# Mutating an antibody Fv against a YCII-related domain protein

The binder covers a largely helical surface of its target, a YCII-related domain-containing protein from Bacteroidota. Arginine and lysine side chains lie along this surface among leucines, a phenylalanine and several polar residues.

Target sequence: MNYYILDYITSDNYLEERVKYRKEHLNHATEYFNEGYLILGGAIDSANEAVLVFKADSDKIVKAFAENDPYVKNGLIKSWLVKKWNVVIGD

The binder is an antibody Fv, made of the variable domains of a heavy chain (HC) and a light chain (LC).

Starting design: VH: EVQLVQSGAEVKKPGSSVKVSCKASGGTTKTYADSWVRQAPGQGLEWMGVILSPIRRLNYAQKFQGRVTITADESTSTAYMELSSLRSEDTAVYYCARQIFSSDVDQSYYWGQGTLVTVSS VL: NFMLTQPHSVSESPGKTVTISCTRSSGKINDEEVQWYQQRPGSAPTTVIYENDKRPSGVPDRFSGSIDSSSNSASLTISGLKTEDEADYYCQSQDGDLFYYVFGGGTKLTVL

Backbone model:
Amino acid sequence: MNYYILDYITSDNYLEERVKYRKEHLNHATEYFNEGYLILGGAIDSANEAVLVFKADSDKIVKAFAENDPYVKNGLIKSWLVKKWNVVIGD
Amino acid sequence: EVQLVQSGAEVKKPGSSVKVSCKASGGTTKTYADSWVRQAPGQGLEWMGVILSPIRRLNYAQKFQGRVTITADESTSTAYMELSSLRSEDTAVYYCARQIFSSDVDQSYYWGQGTLVTVSS
Amino acid sequence: NFMLTQPHSVSESPGKTVTISCTRSSGKINDEEVQWYQQRPGSAPTTVIYENDKRPSGVPDRFSGSIDSSSNSASLTISGLKTEDEADYYCQSQDGDLFYYVFGGGTKLTVL
């Protein structure tokens, strides 16, 4: 069981367009939260970046989350990256 | 159609607490938001807080921070609002309101019937 | 932290059209959704418009909602007014990611 960080860089149109997809995005996130994969998620500062923390056996489920995210599919995320997080302090 | 049924009217003394329940007639697998809204006699609607379920993300209006606790029990489709340290100005009708987040269905905010809480000495 | 400002009261004759405004004090009205609620005396509110301009099932099509970005406001328009439309009307929007909700002060509609 590993920890992963999914890092989103938001597109220039994110703030004006997110209201259209926010409910679907939250439903998508809730599915992964209920399965125990998604632990934490939130926007950074002025919402130019978002960070999501996952607990999974591999990064495959994290990449699937990003690929099927309504925000990614509709161009609200300029780029995304998955990094393995070697947690030393905390859980 | 979702129906929200709230617990019955309460008469409370100043300094006590009240806990109002709000039960939905149907469940959902989608994210939903349960807001608590009150209305003092002759006044408008005042938002108190929200819980997003099933992830249990909470937010409270600043005015009620420290006095209000909102919880939910998904297994019974019931939300709760507890207001502590009651004062006479807390006399109001307390409503729950629900929005279900669905991509394919007509969505509206559903309202409970209201719960009168009277705070008197 | 924003306010939604509505006129305190409006009135119009049966069969005519009325528009109730809802002006947002800060942030863009377009960046969030606006709901409209109807409340008759002694009753719980009911939703007449959600997501700016959508009607729930059972709400007559003479109720419509709109957004005006230039005035930073939302409007509820009721055409073909009926005496049963006499009620208080509240707009509602949010700030941020659906975590902070604000209601307008309410508008009393009188149908003469």

Binder residues carry the label HC or LC, and numbering runs sequentially along each chain. Each candidate is compared with the incumbent, the best design so far. All structures and binding outcomes here come from computation, not experiment.

## HC Thr31 to Ile and HC Ile55 to Leu

HC Thr31, in CDR-H1, hydrogen-bonds to target Asn27, Thr30 and the backbone of Leu26. HC Ile55, in CDR-H2, rests against target Thr30 and Phe33. With Ile and Leu in their respective places, the candidate is predicted to be far worse than the starting design.

No reliable bound structure emerges. Losing the threonine hydroxyl is a plausible cause, but the two mutations cannot be judged separately.

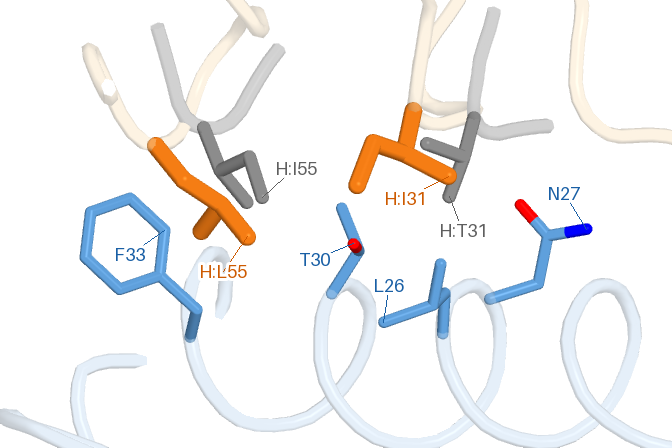
HC Thr31 to Ile and HC Ile55 to Leu, with old side chains gray, new ones orange, and target Leu26, Asn27, Thr30 and Phe33 blue. Dashes in these pictures mark polar contacts in a single prediction; the text counts only contacts that most of the models share.

## HC Pro54 to Leu

HC Pro54, in CDR-H2, lies against target Thr30. If Leu is introduced here, binding is expected to weaken greatly.

The model cannot place this candidate with confidence, so no contacts are available to explain the loss. The starting design remains the incumbent.

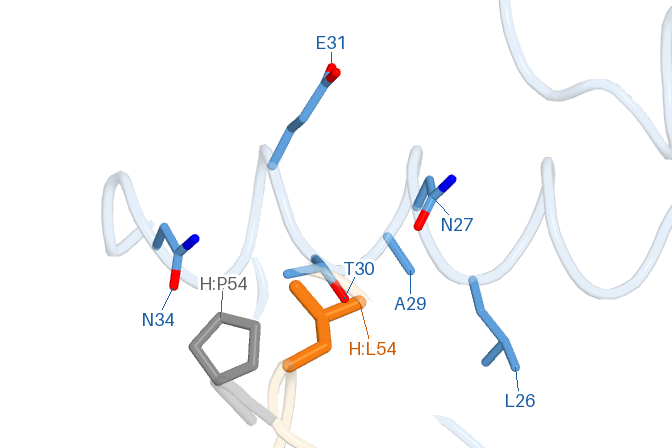
HC Pro54 to Leu, laid onto the earlier design's pose, with target Leu26, Asn27, Ala29, Thr30, Glu31 and Asn34.

## LC Glu32 to Asp

LC Glu32, in CDR-L1, forms a salt bridge with target Arg22. With Asp in its place, the binder is predicted to hold the target more loosely.

The salt bridge survives, so the contacts alone do not explain the result. Asp is one methylene shorter and may reach the arginine with poorer geometry. Glu stays.

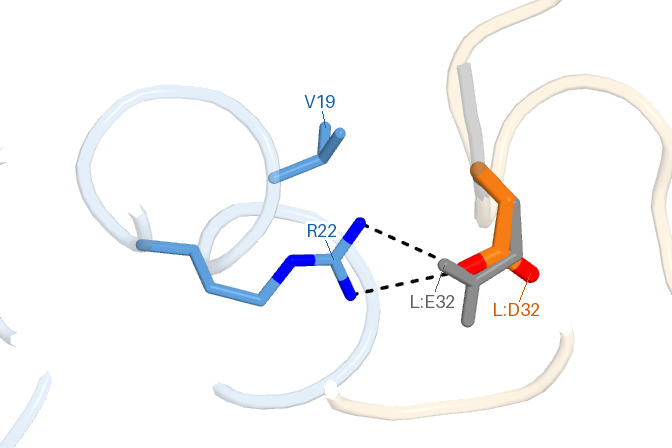
LC Glu32 to Asp, with target Val19 and Arg22.

## LC Gly96 to Phe

LC Gly96, in CDR-L3, hydrogen-bonds through its backbone to target Arg22. For the mutation to Phe, the computed binding verdict is strongly favorable.

The new residue packs against target Arg22 and Leu26. The backbone hydrogen bond disappears, as does a salt bridge between LC Glu33 and target Lys23. Covering the arginine's hydrocarbon stem, where glycine offers no side chain, probably outweighs these losses. This candidate becomes the incumbent.

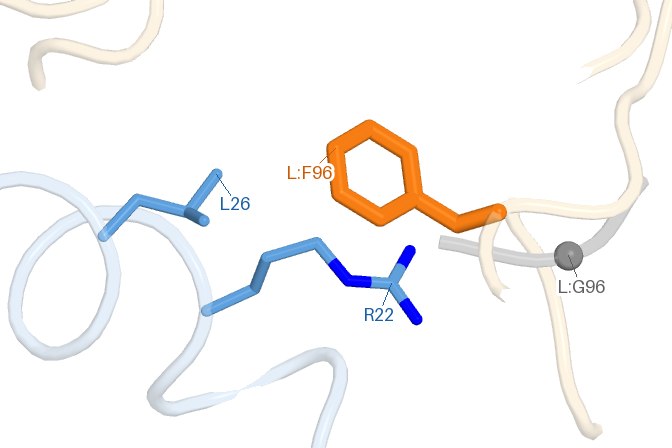
LC Gly96 to Phe, with target Arg22 and Leu26.

## HC Ser103 to Asn and LC Asp31 to Tyr

HC Ser103, in CDR-H3, only grazes target Lys23 and Glu24, while LC Asp31, in CDR-L1, sits against target Leu15. Compared with the incumbent, the candidate carrying Asn and Tyr is predicted to be better.

HC Asn103 hydrogen-bonds to target Lys23, and LC Tyr31 spans target Leu15 and Glu16. The new bond, the broader packing or the removal of an acid near a glutamate could each contribute. Both mutations are carried forward, their separate effects unknown.

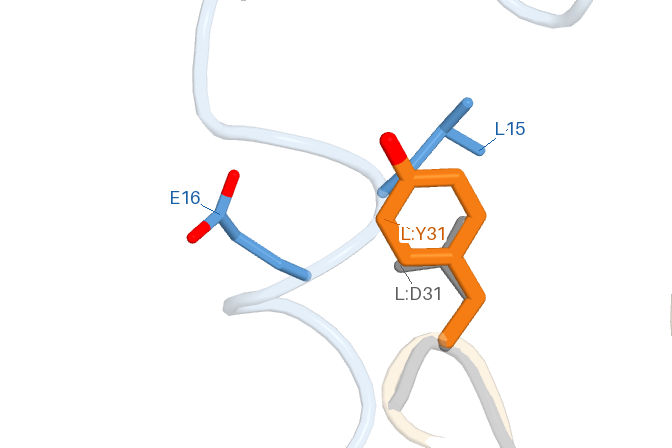
LC Asp31 to Tyr, with target Leu15 and Glu16.

## LC Tyr31 to Arg and LC Asp97 to Ser

LC Tyr31 covers target Leu15 and Glu16, and LC Asp97, in CDR-L3, forms a salt bridge with target Arg18. If Arg and Ser replace them, binding is expected to weaken sharply.

LC Arg31 keeps the packing and adds a salt bridge to target Glu16, while LC Ser97 holds target Arg18 by a hydrogen bond alone. Both mutations make the binder more positive, which may suit this basic surface poorly. Neither is kept.

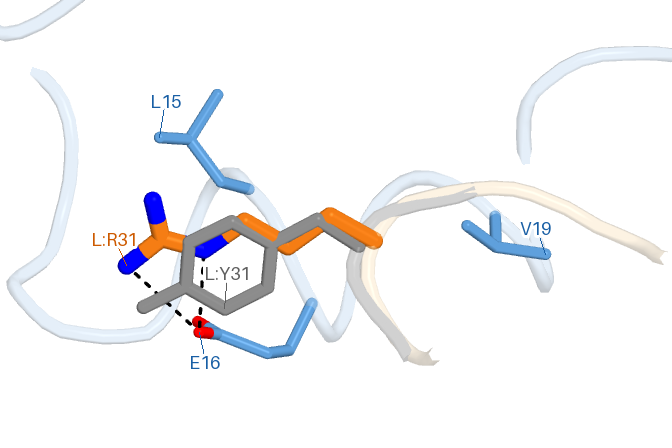
LC Tyr31 to Arg, with target Leu15, Glu16 and Val19.

## HC Ser108 to Phe

HC Ser108, in CDR-H3, makes only slight contact with target Lys23. With Phe here, the modelled binding is looser.

The ring finds no lasting partner on the target. Around target Lys23, HC Gln107 gains a contact, LC Glu33 regains its salt bridge and the like-charged LC Lys54 is no longer close, but HC Asn103 loses its hydrogen bond. The added bulk may disturb the loop, and Ser is retained.

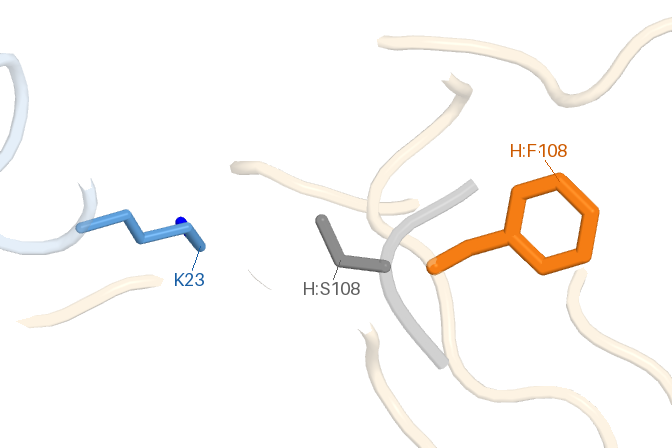
HC Ser108 to Phe, with target Lys23.

## HC Asn103 to Asp and LC Glu33 to Asp

HC Asn103 hydrogen-bonds to target Lys23, and LC Glu33, in CDR-L1, leans on target Val19. For Asp at both positions, the predicted verdict is neutral.

HC Asp103 forms a salt bridge with the lysine, and LC Asp33 still touches the valine. The cost of stripping water from a charge may cancel the attraction, or the mutations may offset each other. The incumbent stands.

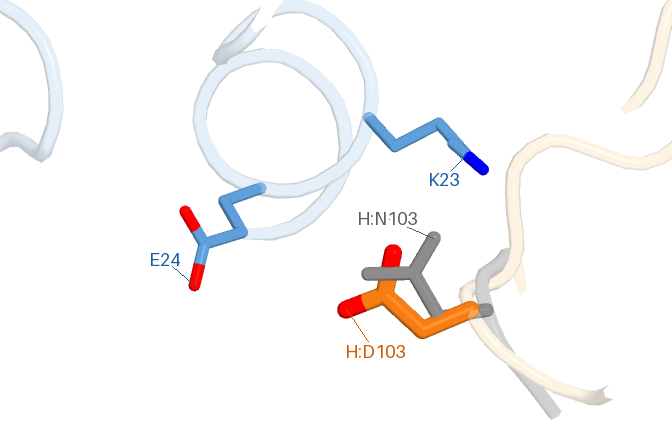
HC Asn103 to Asp, with target Lys23 and Glu24.

## LC Asn30 to Tyr

LC Asn30, in CDR-L1, just brushes target Glu16. Against the incumbent, the Tyr candidate is computed to be roughly equivalent.

The ring lies against that glutamate, but covering a charged residue at the edge of the site probably buries little nonpolar surface. Asn stays.

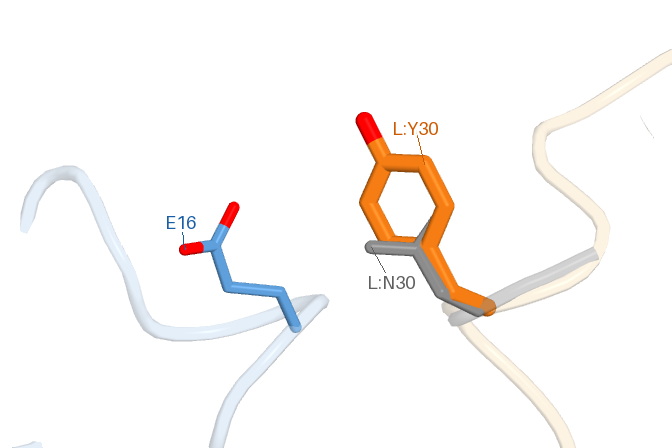
LC Asn30 to Tyr, with target Glu16.

## HC Pro54 to Leu on the current incumbent

HC Pro54 still contacts target Thr30, now in a binder carrying LC Tyr31, LC Phe96 and HC Asn103. If Leu is introduced into this design, binding is expected to stay about the same.

Leu takes over the contact with the threonine and is not carried forward. The contrast with its large predicted cost in the starting design suggests that an interface better anchored elsewhere can absorb the mutation.

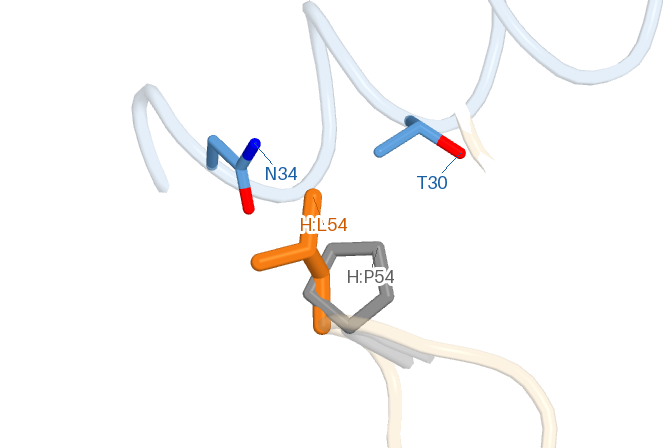
HC Pro54 to Leu, with target Thr30 and Asn34.

## LC Asn30 to Tyr and LC Phe96 to Leu

LC Asn30 scarcely reaches target Glu16, whereas LC Phe96 presses on target Arg22 and Leu26. With Tyr and Leu in their places, the candidate is predicted to bind much like the incumbent.

LC Tyr30 again meets the glutamate, and LC Leu96 keeps only the arginine contact. Since the Tyr mutation is neutral alone, Leu appears to be an adequate substitute for Phe. Neither mutation is adopted.

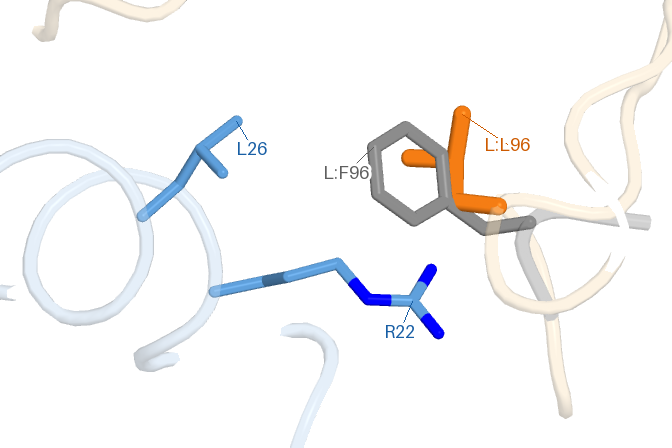
LC Phe96 to Leu, with target Arg22 and Leu26.

## LC Phe96 to Tyr

This mutation adds a hydroxyl to the ring that contacts target Arg22 and Leu26. The computed binding verdict is neutral.

LC Tyr96 stays on the arginine, while HC Thr31 and HC Leu52 take up packing against target Leu26. Phe, Leu and Tyr all cover target Arg22, which suggests that this contact is their main advantage over Gly. Phe remains.

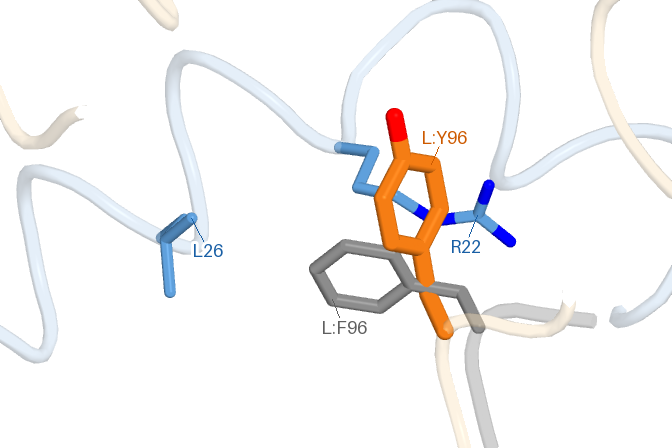
LC Phe96 to Tyr, with target Arg22 and Leu26.

## HC Ile55 to Phe

In the incumbent, HC Ile55 packs only against target Phe33. Relative to that design, the Phe candidate is predicted to be better.

The ring reaches across target Ala29, Thr30 and Phe33. HC Pro54 now touches target Phe33 too, and HC Thr31 both packs against target Leu26 and hydrogen-bonds to its backbone. The larger nonpolar side chain probably fits this stretch of helix more fully and helps seat its neighbors. This candidate becomes the incumbent.

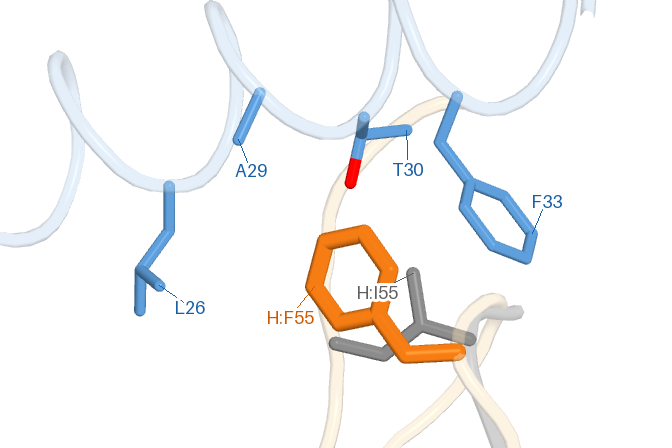
HC Ile55 to Phe, with target Leu26, Ala29, Thr30 and Phe33.

## LC Glu32 to Gln

LC Glu32 pairs its charge with target Arg22. If Gln is introduced, binding is expected to change little.

Gln hydrogen-bonds to the arginine, while HC Thr31 loses its backbone-mediated bonds with target Leu26 and Asn27. Gln keeps the length of Glu and Asp keeps the charge, so the two candidates suggest that reach matters more here, although their backgrounds differ. Glu is retained.

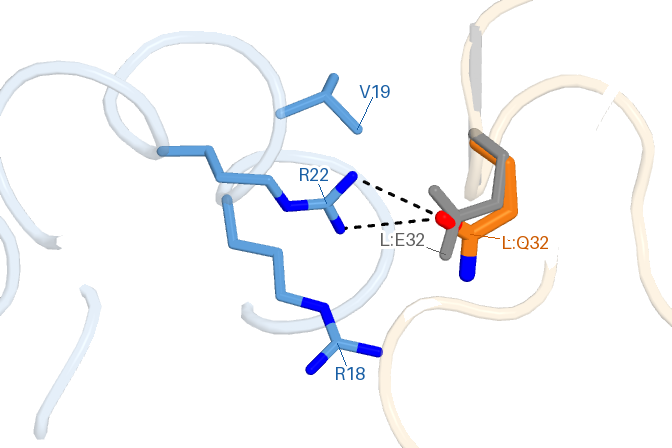
LC Glu32 to Gln, with target Arg18, Val19 and Arg22.

## HC Phe55 to Tyr and HC Ser102 to Gln

HC Phe55 covers target Ala29, Thr30 and Phe33, and HC Ser102, in CDR-H3, skims target Lys23. With Tyr and Gln in their places, predicted binding is about as tight as the incumbent's.

HC Tyr55 leaves the alanine but hydrogen-bonds to target Thr30 and its backbone. HC Gln102 only brushes target Lys23 and Asn27. HC Lys30 gains a salt bridge to target Glu31 and HC Ser108 a hydrogen bond to target Lys23, while HC Thr31 and HC Asn103 lose hydrogen bonds. These exchanges probably cancel, and the incumbent stands.

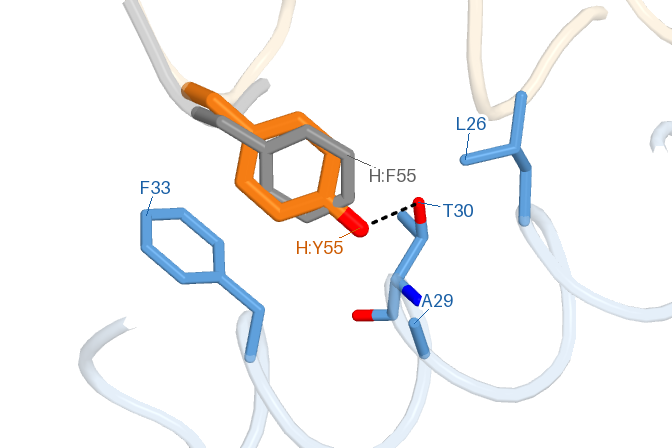
HC Phe55 to Tyr, with target Leu26, Ala29, Thr30 and Phe33.

## The design with HC Phe55, HC Asn103, LC Tyr31 and LC Phe96

The best design of the series combines HC Ile55 to Phe, HC Ser103 to Asn, LC Asp31 to Tyr and LC Gly96 to Phe. It is predicted to bind far better than the starting design, and its interface is modelled with confidence.

Final design: VH: EVQLVQSGAEVKKPGSSVKVSCKASGGTTKTYADSWVRQAPGQGLEWMGVILSPFRRLNYAQKFQGRVTITADESTSTAYMELSSLRSEDTAVYYCARQIFSNDVDQSYYWGQGTLVTVSS VL: NFMLTQPHSVSESPGKTVTISCTRSSGKINYEEVQWYQQRPGSAPTTVIYENDKRPSGVPDRFSGSIDSSSNSASLTISGLKTEDEADYYCQSQDFDLFYYVFGGGTKLTVL

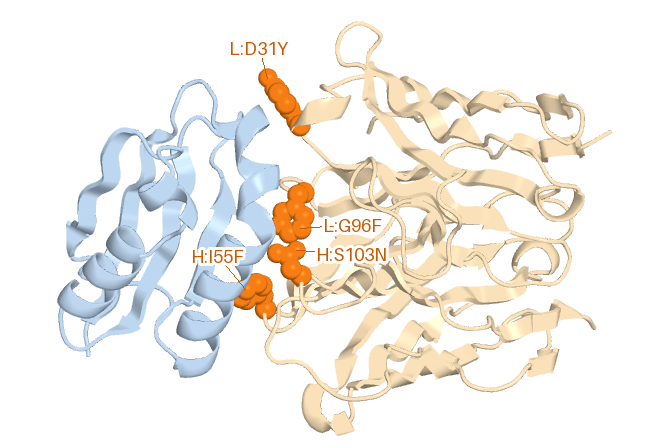
The whole final complex, with the target pale blue, the binder pale orange and the side chains that differ from the start as orange spheres.

## What this target wants from a binder

The predictions favor bulky, largely nonpolar side chains at two places. At LC 96, Phe covers target Arg22 and Leu26, and Tyr or apparently Leu serves about as well. At HC 55, Phe is preferred to Ile against target Ala29, Thr30 and Phe33. Between these patches, HC Thr31 and HC Phe101 pack against target Leu26 and hydrogen-bond to target Asn27.

The target's basic residues are best met by acidic or polar partners: LC Asp97 for Arg18, Glu or Gln at LC 32 for Arg22, and LC Glu51 and HC Asn103 for Lys23. The evidence for HC Asn103 is shared with LC Tyr31, which covers target Leu15 and Glu16.

The predictions argue against shortening LC 32 or placing Phe at HC 108. Paired mutations also counsel against removing the HC Thr31 hydroxyl or making the LC loops more positive. Pro is the safer choice at HC 54, where tolerance of Leu depends on the background. An extra salt bridge or peripheral contact does not by itself ensure better predicted binding.